Mutating a nanobody against a Clostridium phage tail assembly protein

Target, the phage tail assembly protein: MENNIEIIGTGTLKLKRPISIDGKETNEIKYDFDKLTGMDIEEVFKEATRSGYMISASYELDPIIGGRMFAKASDLDFSDVNRLKLKDYTEAANIARAFFIQDSDGNQEESN

Starting nanobody (both chains numbered sequentially): QVQLVESGGGLVQAGGSLRLSCAASGSISKVIFWGWYRQAPGKQREVVATSFTDTNIKYADSVKGRFTISRDNDKNTVDLQMNNLKPEDTADYYCRAIIIDLSGGMGNYWGQGTQVTVSS

This is the structural model for those sequences.
């Protein structure tokens, strides 16, 4: 039970709609969230704030923050991740979101 | 409201096979992560196999080559095919999922478990 977190942290996102990154057609993106540190989230917050984006208390659920964190995990610039077609972008953000919540909740005896 | 229900556990002789299933029900848009975990008496719960998105499948070293995880995105189910079972595979087996509900929220859910006993 203590060793379940790293299972979500790495993988490959296969794009439904390839895009060009650095002159190469890209149809999949490898990511590794386990390598990230507090410096990466600090940089994400600084870049988002510089762009005028208002970061909320629920940042780990925010698809803009999720996409920026996915870019860090993939060694890509957010400007490239931001060009993914919307379904692929949403999947990238969901991967980051899943990483953030993977140990948060368990089932409850009563839920409401 | 989402629930996970496991099935397929039981008693089997060493060298035999079992197939576990887990079904997610409720207000489900998408299941992004499935995991099978197990807990033997007196031991910590450990990961057995995971399927994250459609392309990222991982196995514990102790089960590689014997167990196969597979998912059905249309039925919102995950199976664990367990072959060449050994007494050390005896445990309670738990299903876990990370699910996007119909309102767009994301949650982490566990089933209540199914018992597997492998006799020698």
């Amino acid at each position: 039970m203590e060793n379940n977190i790293e299972i979500i942290g790495t993988g490959t996102l296969k794009l439904k709609r390839p895009i060009s990154i650095d002159g190469k057609e890209t149809n999949e993106i490898k990511y590794d969230f386990d390598k990230l540190t507090g410096m990466d989230i600090e940089e994400v917050f600084k870049e988002a704030t510089r762009s005028g984006y208002m970061i909320s208390a629920s940042y780990e659920l925010d698809p803009i923050i999720g996409g920026r964190m996915f870019a860090k995990a993939s060694d890509l610039d957010f400007s490239d991740v931001n060009r993914l077609k919307l379904k692929d972008y949403t999947e990238a953000a969901n991967i980051a979101r899943a990483f953030f919540i993977q140990d948060s909740d368990g089932n409850q005896e009563e839920s409401n | 409201q989402v629930q996970l229900v496991e099935s397929g556990g039981g008693l089997v002789q060493a060298g035999g096979s079992l197939r576990l299933s887990c079904a997610a029900s409720g207000s489900i848009s998408k299941v992004i992560f499935w995991g099978w975990y197990r807990q033997a008496p007196g031991k910590q719960r450990e990961v057995v196999a995971t399927s994250f998105t459609d392309t990222n499948i991982k196995y514990a070293d102790s089960v590689k080559g014997r167990f196969t995880i597979s998912r059905d995105n249309d039925k919102n189910t995950v199976d664990l095919q367990m072959n060449n079972l050994k007494p050390e595979d005896t445990a309670d087996y738990y299903c876990r999922a990370i699910i996007i509900d119909l309102s767009g929220g994301m949650g982490n859910y566990w089933g209540q478990g199914t018992q597997v006993t492998v006799s020698s």

Every structure here, like every gain, loss or lack of change, is estimated by computation rather than measured.

1. What happens with D to G at position 54 and N to T at position 56 in the nanobody's CDR2, plus G to K at position 107 and N to S at position 108 in CDR3? D54 has no steady contact, N56 touches target G11 and hydrogen-bonds to T12 and Y31, and G107 and N108 only graze the target. Prediction: a gain, making this variant the running best. The pose shifts, and G54, T56 and S108 form backbone-to-backbone hydrogen bonds with target K14, T12 and G106, respectively. S108 also bonds to target S104, and K107 makes a salt bridge with target E109. Backbone pairing may secure both loops, but no single mutation can be credited.

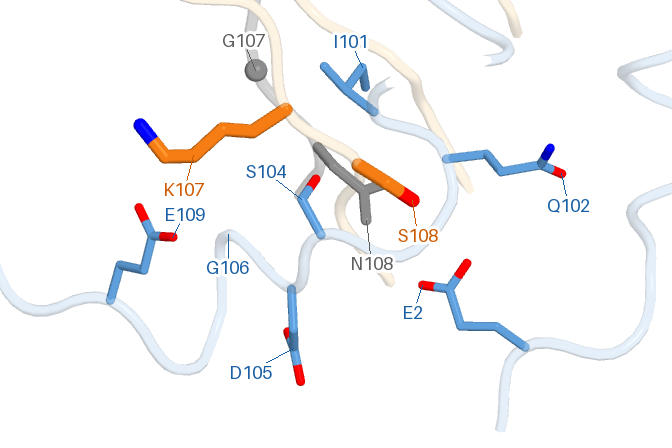
N to S at position 108 and G to K at position 107 near target S104, G106 and E109, with old side chains gray, new ones orange and target residues blue. In every panel, a dashed line is a polar contact in that particular model; only those that persist from model to model count as bonds in the text.

2. How does the running best take F to I at position 52, G to S at position 54, K to G at position 107 and S to A at position 108? F52 in CDR2 rests against target I8, I95 and A98, while the others make the bonds just described. Prediction: a loss. The pose moves, I52 reaches only target I95, S54 trades target K14 for E91, and G107 and A108 hardly touch anything. Weaker anchoring of both loops is a likely cause.

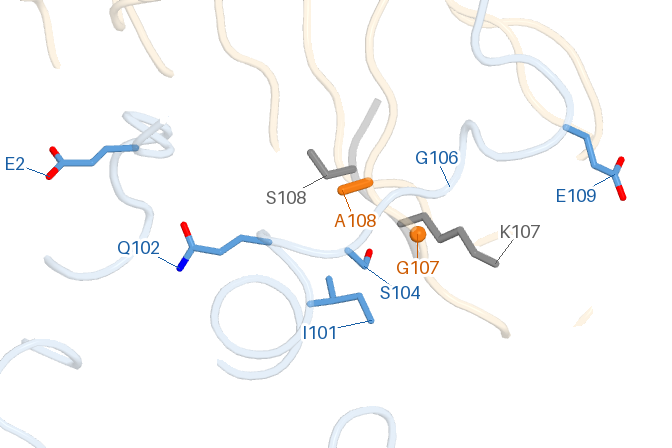
S to A at position 108 and K to G at position 107, near target I101, S104, G106 and E109.

3. What about T to Y at position 53, G to S at position 54, G to Y at position 105 and Y to K at position 109? T53 and G105 skim target E91 and R97, G54 pairs with target K14, and Y109 leans on target G106. Prediction: a large loss. No reliable pose emerges, so contacts cannot explain it, though two new tyrosines might crowd the loops.

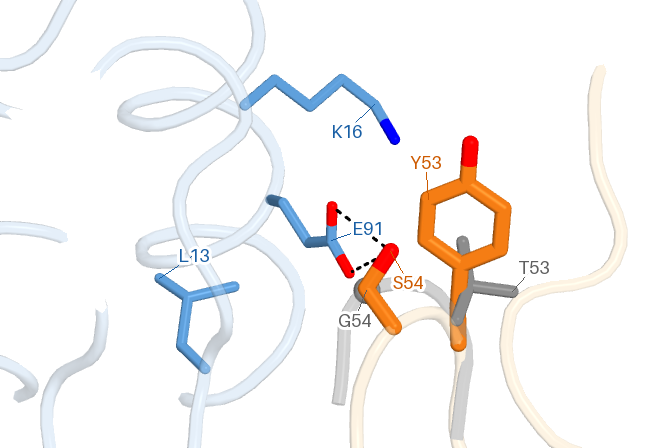
G to S at position 54 and T to Y at position 53, near target L13, K16 and E91.

4. What does F to M at position 52 do alone? The ring lies against the target's nonpolar I8, I95 and A98. Prediction: a gain, and the mutation joins the running best. M52 keeps both isoleucines, while the nanobody's T53 gains a hydrogen bond to target E91 and its I32 meets target N94. Flexible methionine may fill this patch while letting its neighbors settle closer than a rigid ring does.

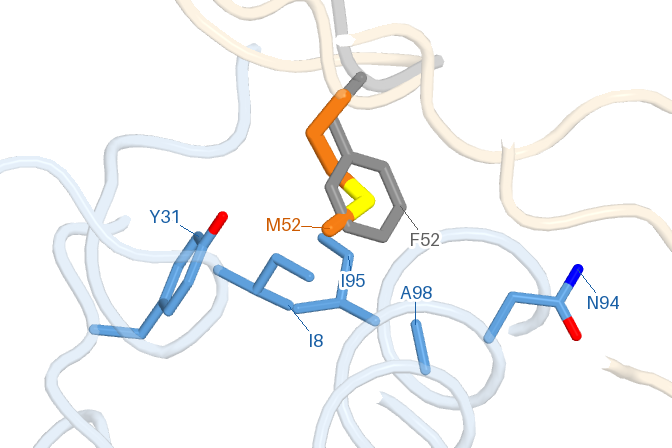
F to M at position 52, near target I8, Y31, I95 and A98.

5. What follows from Y to K at position 59, I to L at position 98, G to T at position 104 and Y to F at position 109? Y59 in CDR2 has no lasting contact. In CDR3, I98 touches target A98 and Q102, G104 hydrogen-bonds through its backbone to target R97, and Y109 meets target G106. Prediction: the loss is large. The complex cannot be modelled with confidence, and the responsible mutation is unknown.

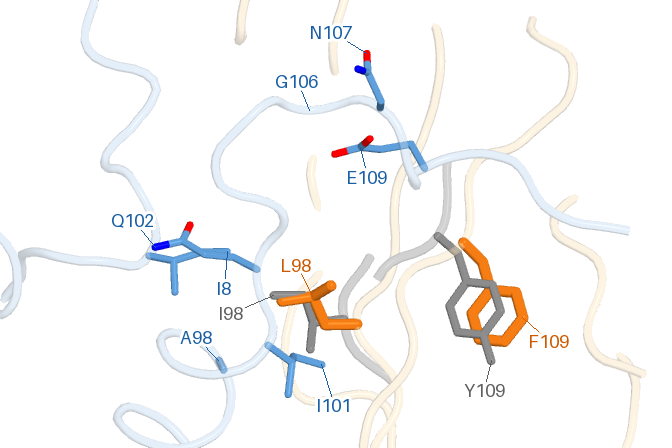
I to L at position 98 and Y to F at position 109, near target A98, Q102 and G106.

6. How does S to G at position 108 fare? The serine's backbone hydrogen-bonds to target S104 and G106. Prediction: a loss. Glycine keeps both bonds, so the contacts offer no explanation. Its extra flexibility might make the loop harder to hold in shape.

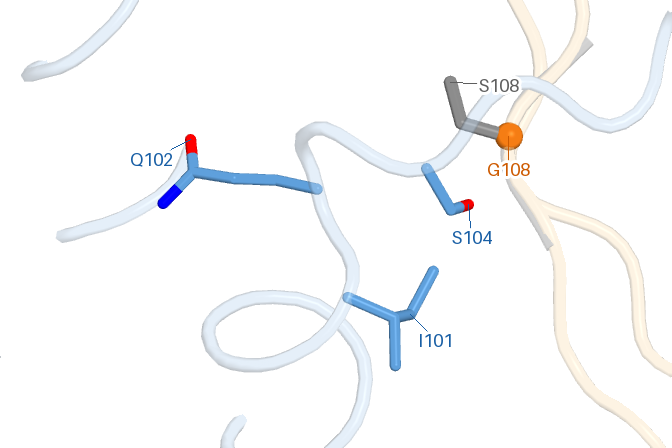
S to G at position 108, near target I101, Q102 and S104.

7. What comes of K to L at position 30, F to G at position 33, Y to V at position 59 and K to R at position 107? In CDR1, K30 forms a salt bridge with target E91 and F33 covers target I8. Y59 has no steady partner, and K107 now just lies against target G106. Prediction: a large loss results, with no dependable pose. Removing CDR1's charge and ring could both contribute, but neither is tested alone.

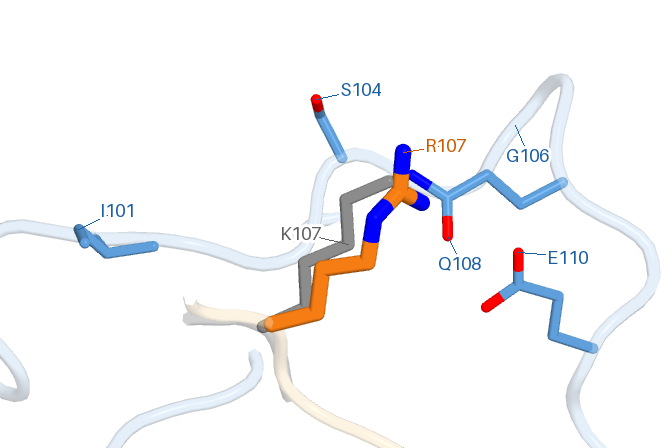
K to R at position 107, near target S104, G106 and E110.

8. What is the effect of S to Y at position 108? The small serine holds target S104 and G106 through its backbone. Prediction: this variant brings a loss. Y108 reaches target I7, I101 and Q102 and bonds to the backbone of A98, but the pose shifts and serine's bonds vanish. The nanobody's R96 also loses its bond to target Q102. The ring seems to win its contacts by displacing more useful ones.

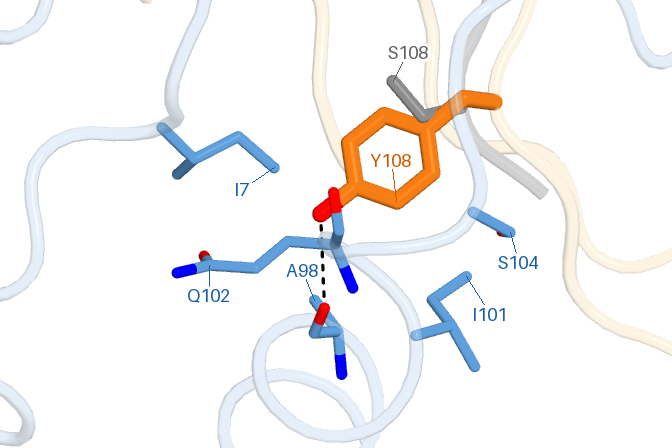
S to Y at position 108, near target I7, A98, I101 and Q102.

9. How does M to I at position 52 compare? Methionine spans target I8 and I95. Prediction: a loss. I52 touches only I8, and neighboring T53 loses its hydrogen bond to target E91. Isoleucine is also nonpolar, but its shorter, branched chain probably cannot bridge the patch; in variant 2 it likewise reaches just one of the pair.

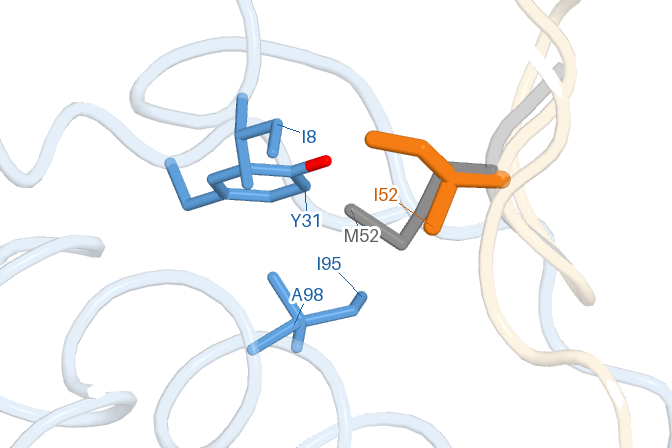
M to I at position 52, near target I8, Y31 and I95.

10. What if T to V at position 53, Y to P at position 59, R to T at position 96 and Y to Q at position 109 come together? T53 hydrogen-bonds to target E91, and R96 in CDR3 to the backbone of target Q102. Y59 lacks a steady contact, and Y109 touches target G106. Prediction: a large loss, leaving no trustworthy pose. Valine lacks threonine's hydroxyl, threonine lacks arginine's reach and proline can distort a strand, so several causes are plausible.

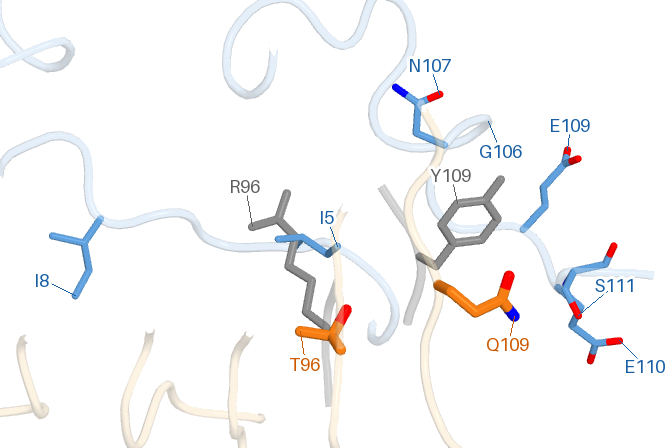
Y to Q at position 109 and R to T at position 96, near target I8, G106 and N107.

11. Where do I to T at position 32, G to D at position 105, S to T at position 108 and Y to H at position 109 lead? I32 sits against target N94, G105 brushes target R97, S108 bonds to target S104 and G106, and Y109 rests on that same glycine. Prediction: to a large loss. T32, D105 and T108 make only glancing contact, and H109 has none that lasts. CDR3 appears to release the target's loop, and the new acid forms no compensating salt bridge with target R97.

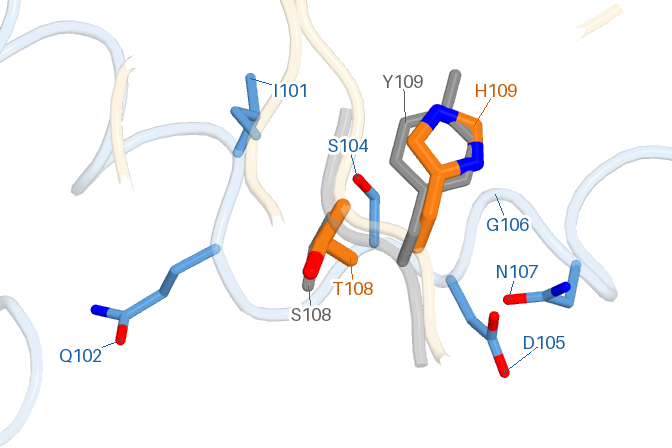
S to T at position 108 and Y to H at position 109, near target I101, S104 and G106.

12. What does M to Y at position 52 bring? The methionine nestles against target I8 and I95. Prediction: the variant suffers a large loss. Y52 touches target I7 instead, while the nanobody's F33 leaves target I8 and its T55 leaves target T12 and Y31. Since phenylalanine can occupy the patch, tyrosine's added hydroxyl may be too long or too polar for it.

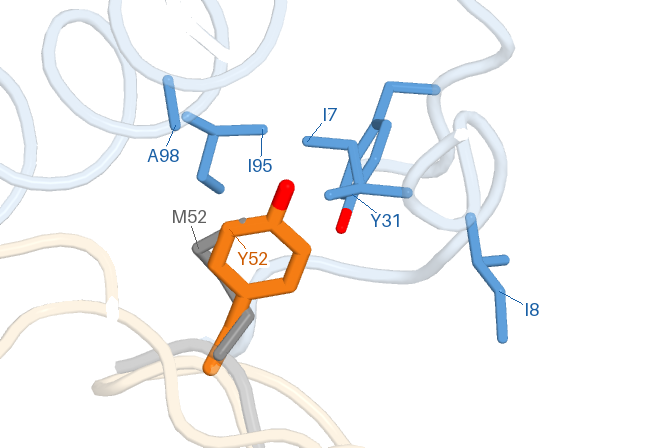
M to Y at position 52, near target I7, I8 and I95.

13. What happens with S to L at position 108? Serine's backbone partners are target S104 and G106. Prediction: a loss. L108 keeps the G106 bond and meets target I101, but the S104 bond goes, as does the contact between the nanobody's F33 and target I8. With glycine and tyrosine also behind serine, the site seems to suit a small side chain better than a bulky one or none.

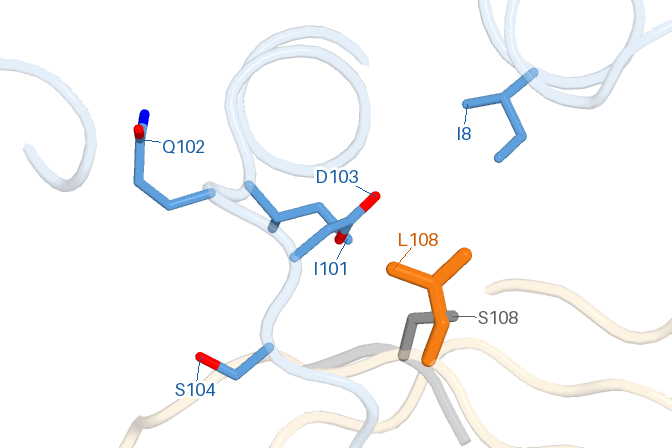
S to L at position 108, near target I101, Q102 and S104.

14. How do T to V at position 53, T to S at position 55, T to A at position 56 and I to L at position 98 combine? T53 bonds to target E91, T55 lies along target T12, L13 and Y31, T56 pairs with the T12 backbone, and I98 touches target A98 and Q102. Prediction: they give a large loss. A56 keeps its pairing and S55 bonds to target T12 and Y31, but L98 swaps target Q102 for I7. Target E91 loses both its hydrogen bond from position 53 and its salt bridge with the nanobody's K30, plausibly leaving that acid poorly satisfied.

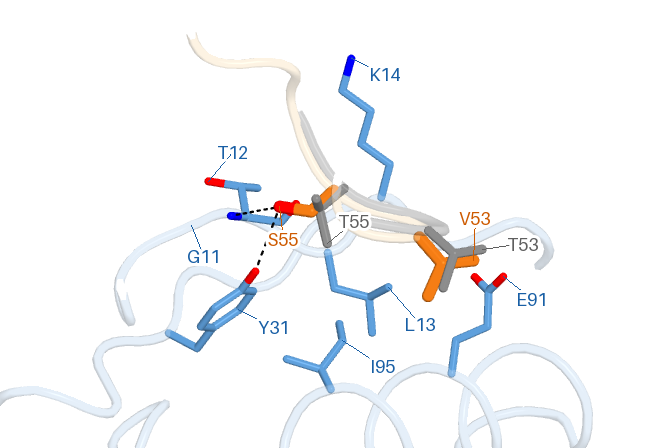
T to S at position 55 and T to V at position 53, near target T12, Y31 and E91.

15. What does K to T at position 107 change? The lysine lies against target G106. Prediction: essentially no change, so the running best keeps K107. T107 only skims the target, and the nanobody's T53 loses its bond to target E91. Neither the lysine nor that bond appears essential by itself.

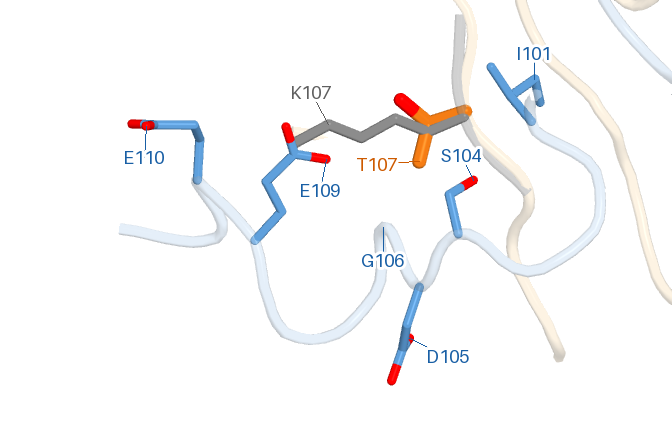
K to T at position 107, near target S104, G106 and E109.

16. What about R to L at position 96? The arginine hydrogen-bonds to the backbone of target Q102. Prediction: a large loss. L96 finds no stable partner, and the nanobody's S108 loses its bond to target S104. Leucine's side chain cannot donate a hydrogen bond, which suggests that arginine's long polar reach helps hold the target's loop beside CDR3.

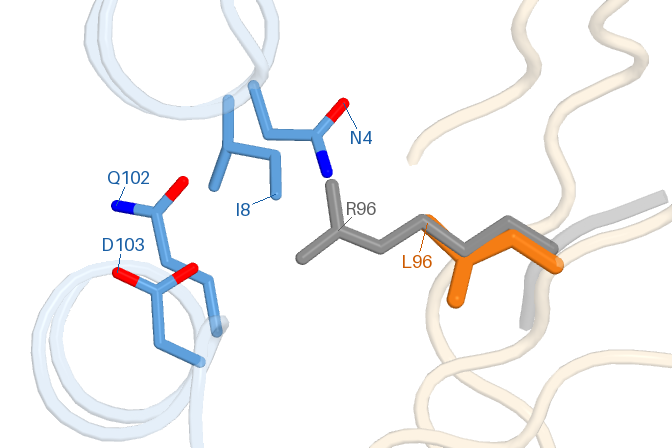
R to L at position 96, near target I8, Q102 and D103.

17. How does I to Y at position 98 turn out? The isoleucine fits against target A98 and Q102. Prediction: the result is a large loss. Y98 adds target I8 and I101, but the nanobody's K30 and T53 lose contacts with target E91, and its S108 bonds differently to target S104. The larger ring may wedge the partners out of their preferred fit.

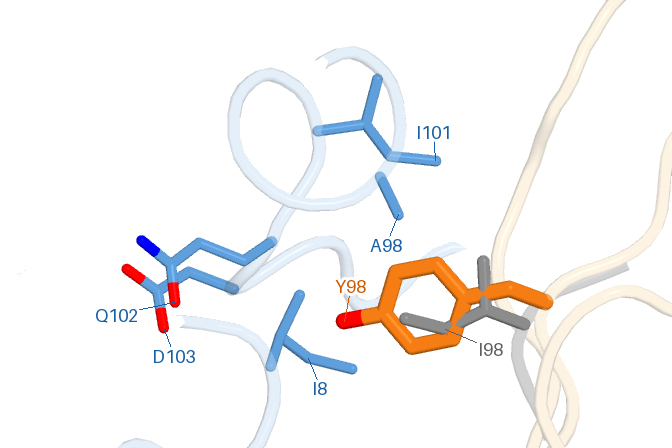
I to Y at position 98, near target I8, A98, I101 and Q102.

The overall best is variant 4, which also carries the four mutations of variant 1. It shows a large predicted gain over the start, with a moderately confident interface.

Final nanobody: QVQLVESGGGLVQAGGSLRLSCAASGSISKVIFWGWYRQAPGKQREVVATSMTGTTIKYADSVKGRFTISRDNDKNTVDLQMNNLKPEDTADYYCRAIIIDLSGGMKSYWGQGTQVTVSS

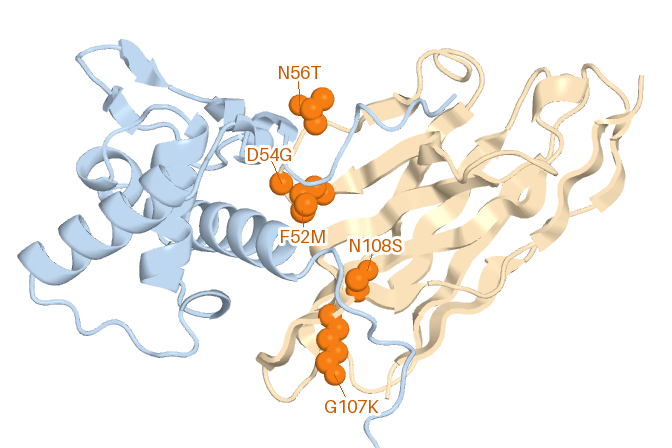
The whole final complex, with the target pale blue, the nanobody pale orange and side chains that differ from the start as orange spheres.

What does this target want from a binder? The predictions favor a flexible nonpolar side chain at position 52, methionine among those tried, spanning target I8 and I95. They favor arginine at 96 reaching the backbone of target Q102, compact isoleucine at 98 against target A98, and serine at 108, whose backbone bonds to target S104 and G106. Position 107 accepts lysine or threonine.

The modelled interface also uses G54 and T56 to pair with the target backbone at K14 and T12, K30 and T53 as polar partners for target E91, and F33 to cover target I8. These are never changed alone, so their individual worth is less certain. Untested K58 bonds to target T10, and untested M106 lies along target R97, A98 and I101.

The predictions disfavor tyrosine at 52, 98 or 108, isoleucine at 52, leucine at 96 or 108, and glycine at 108. Extra contacts from a bulky side chain do not pay here when they come at the cost of existing ones.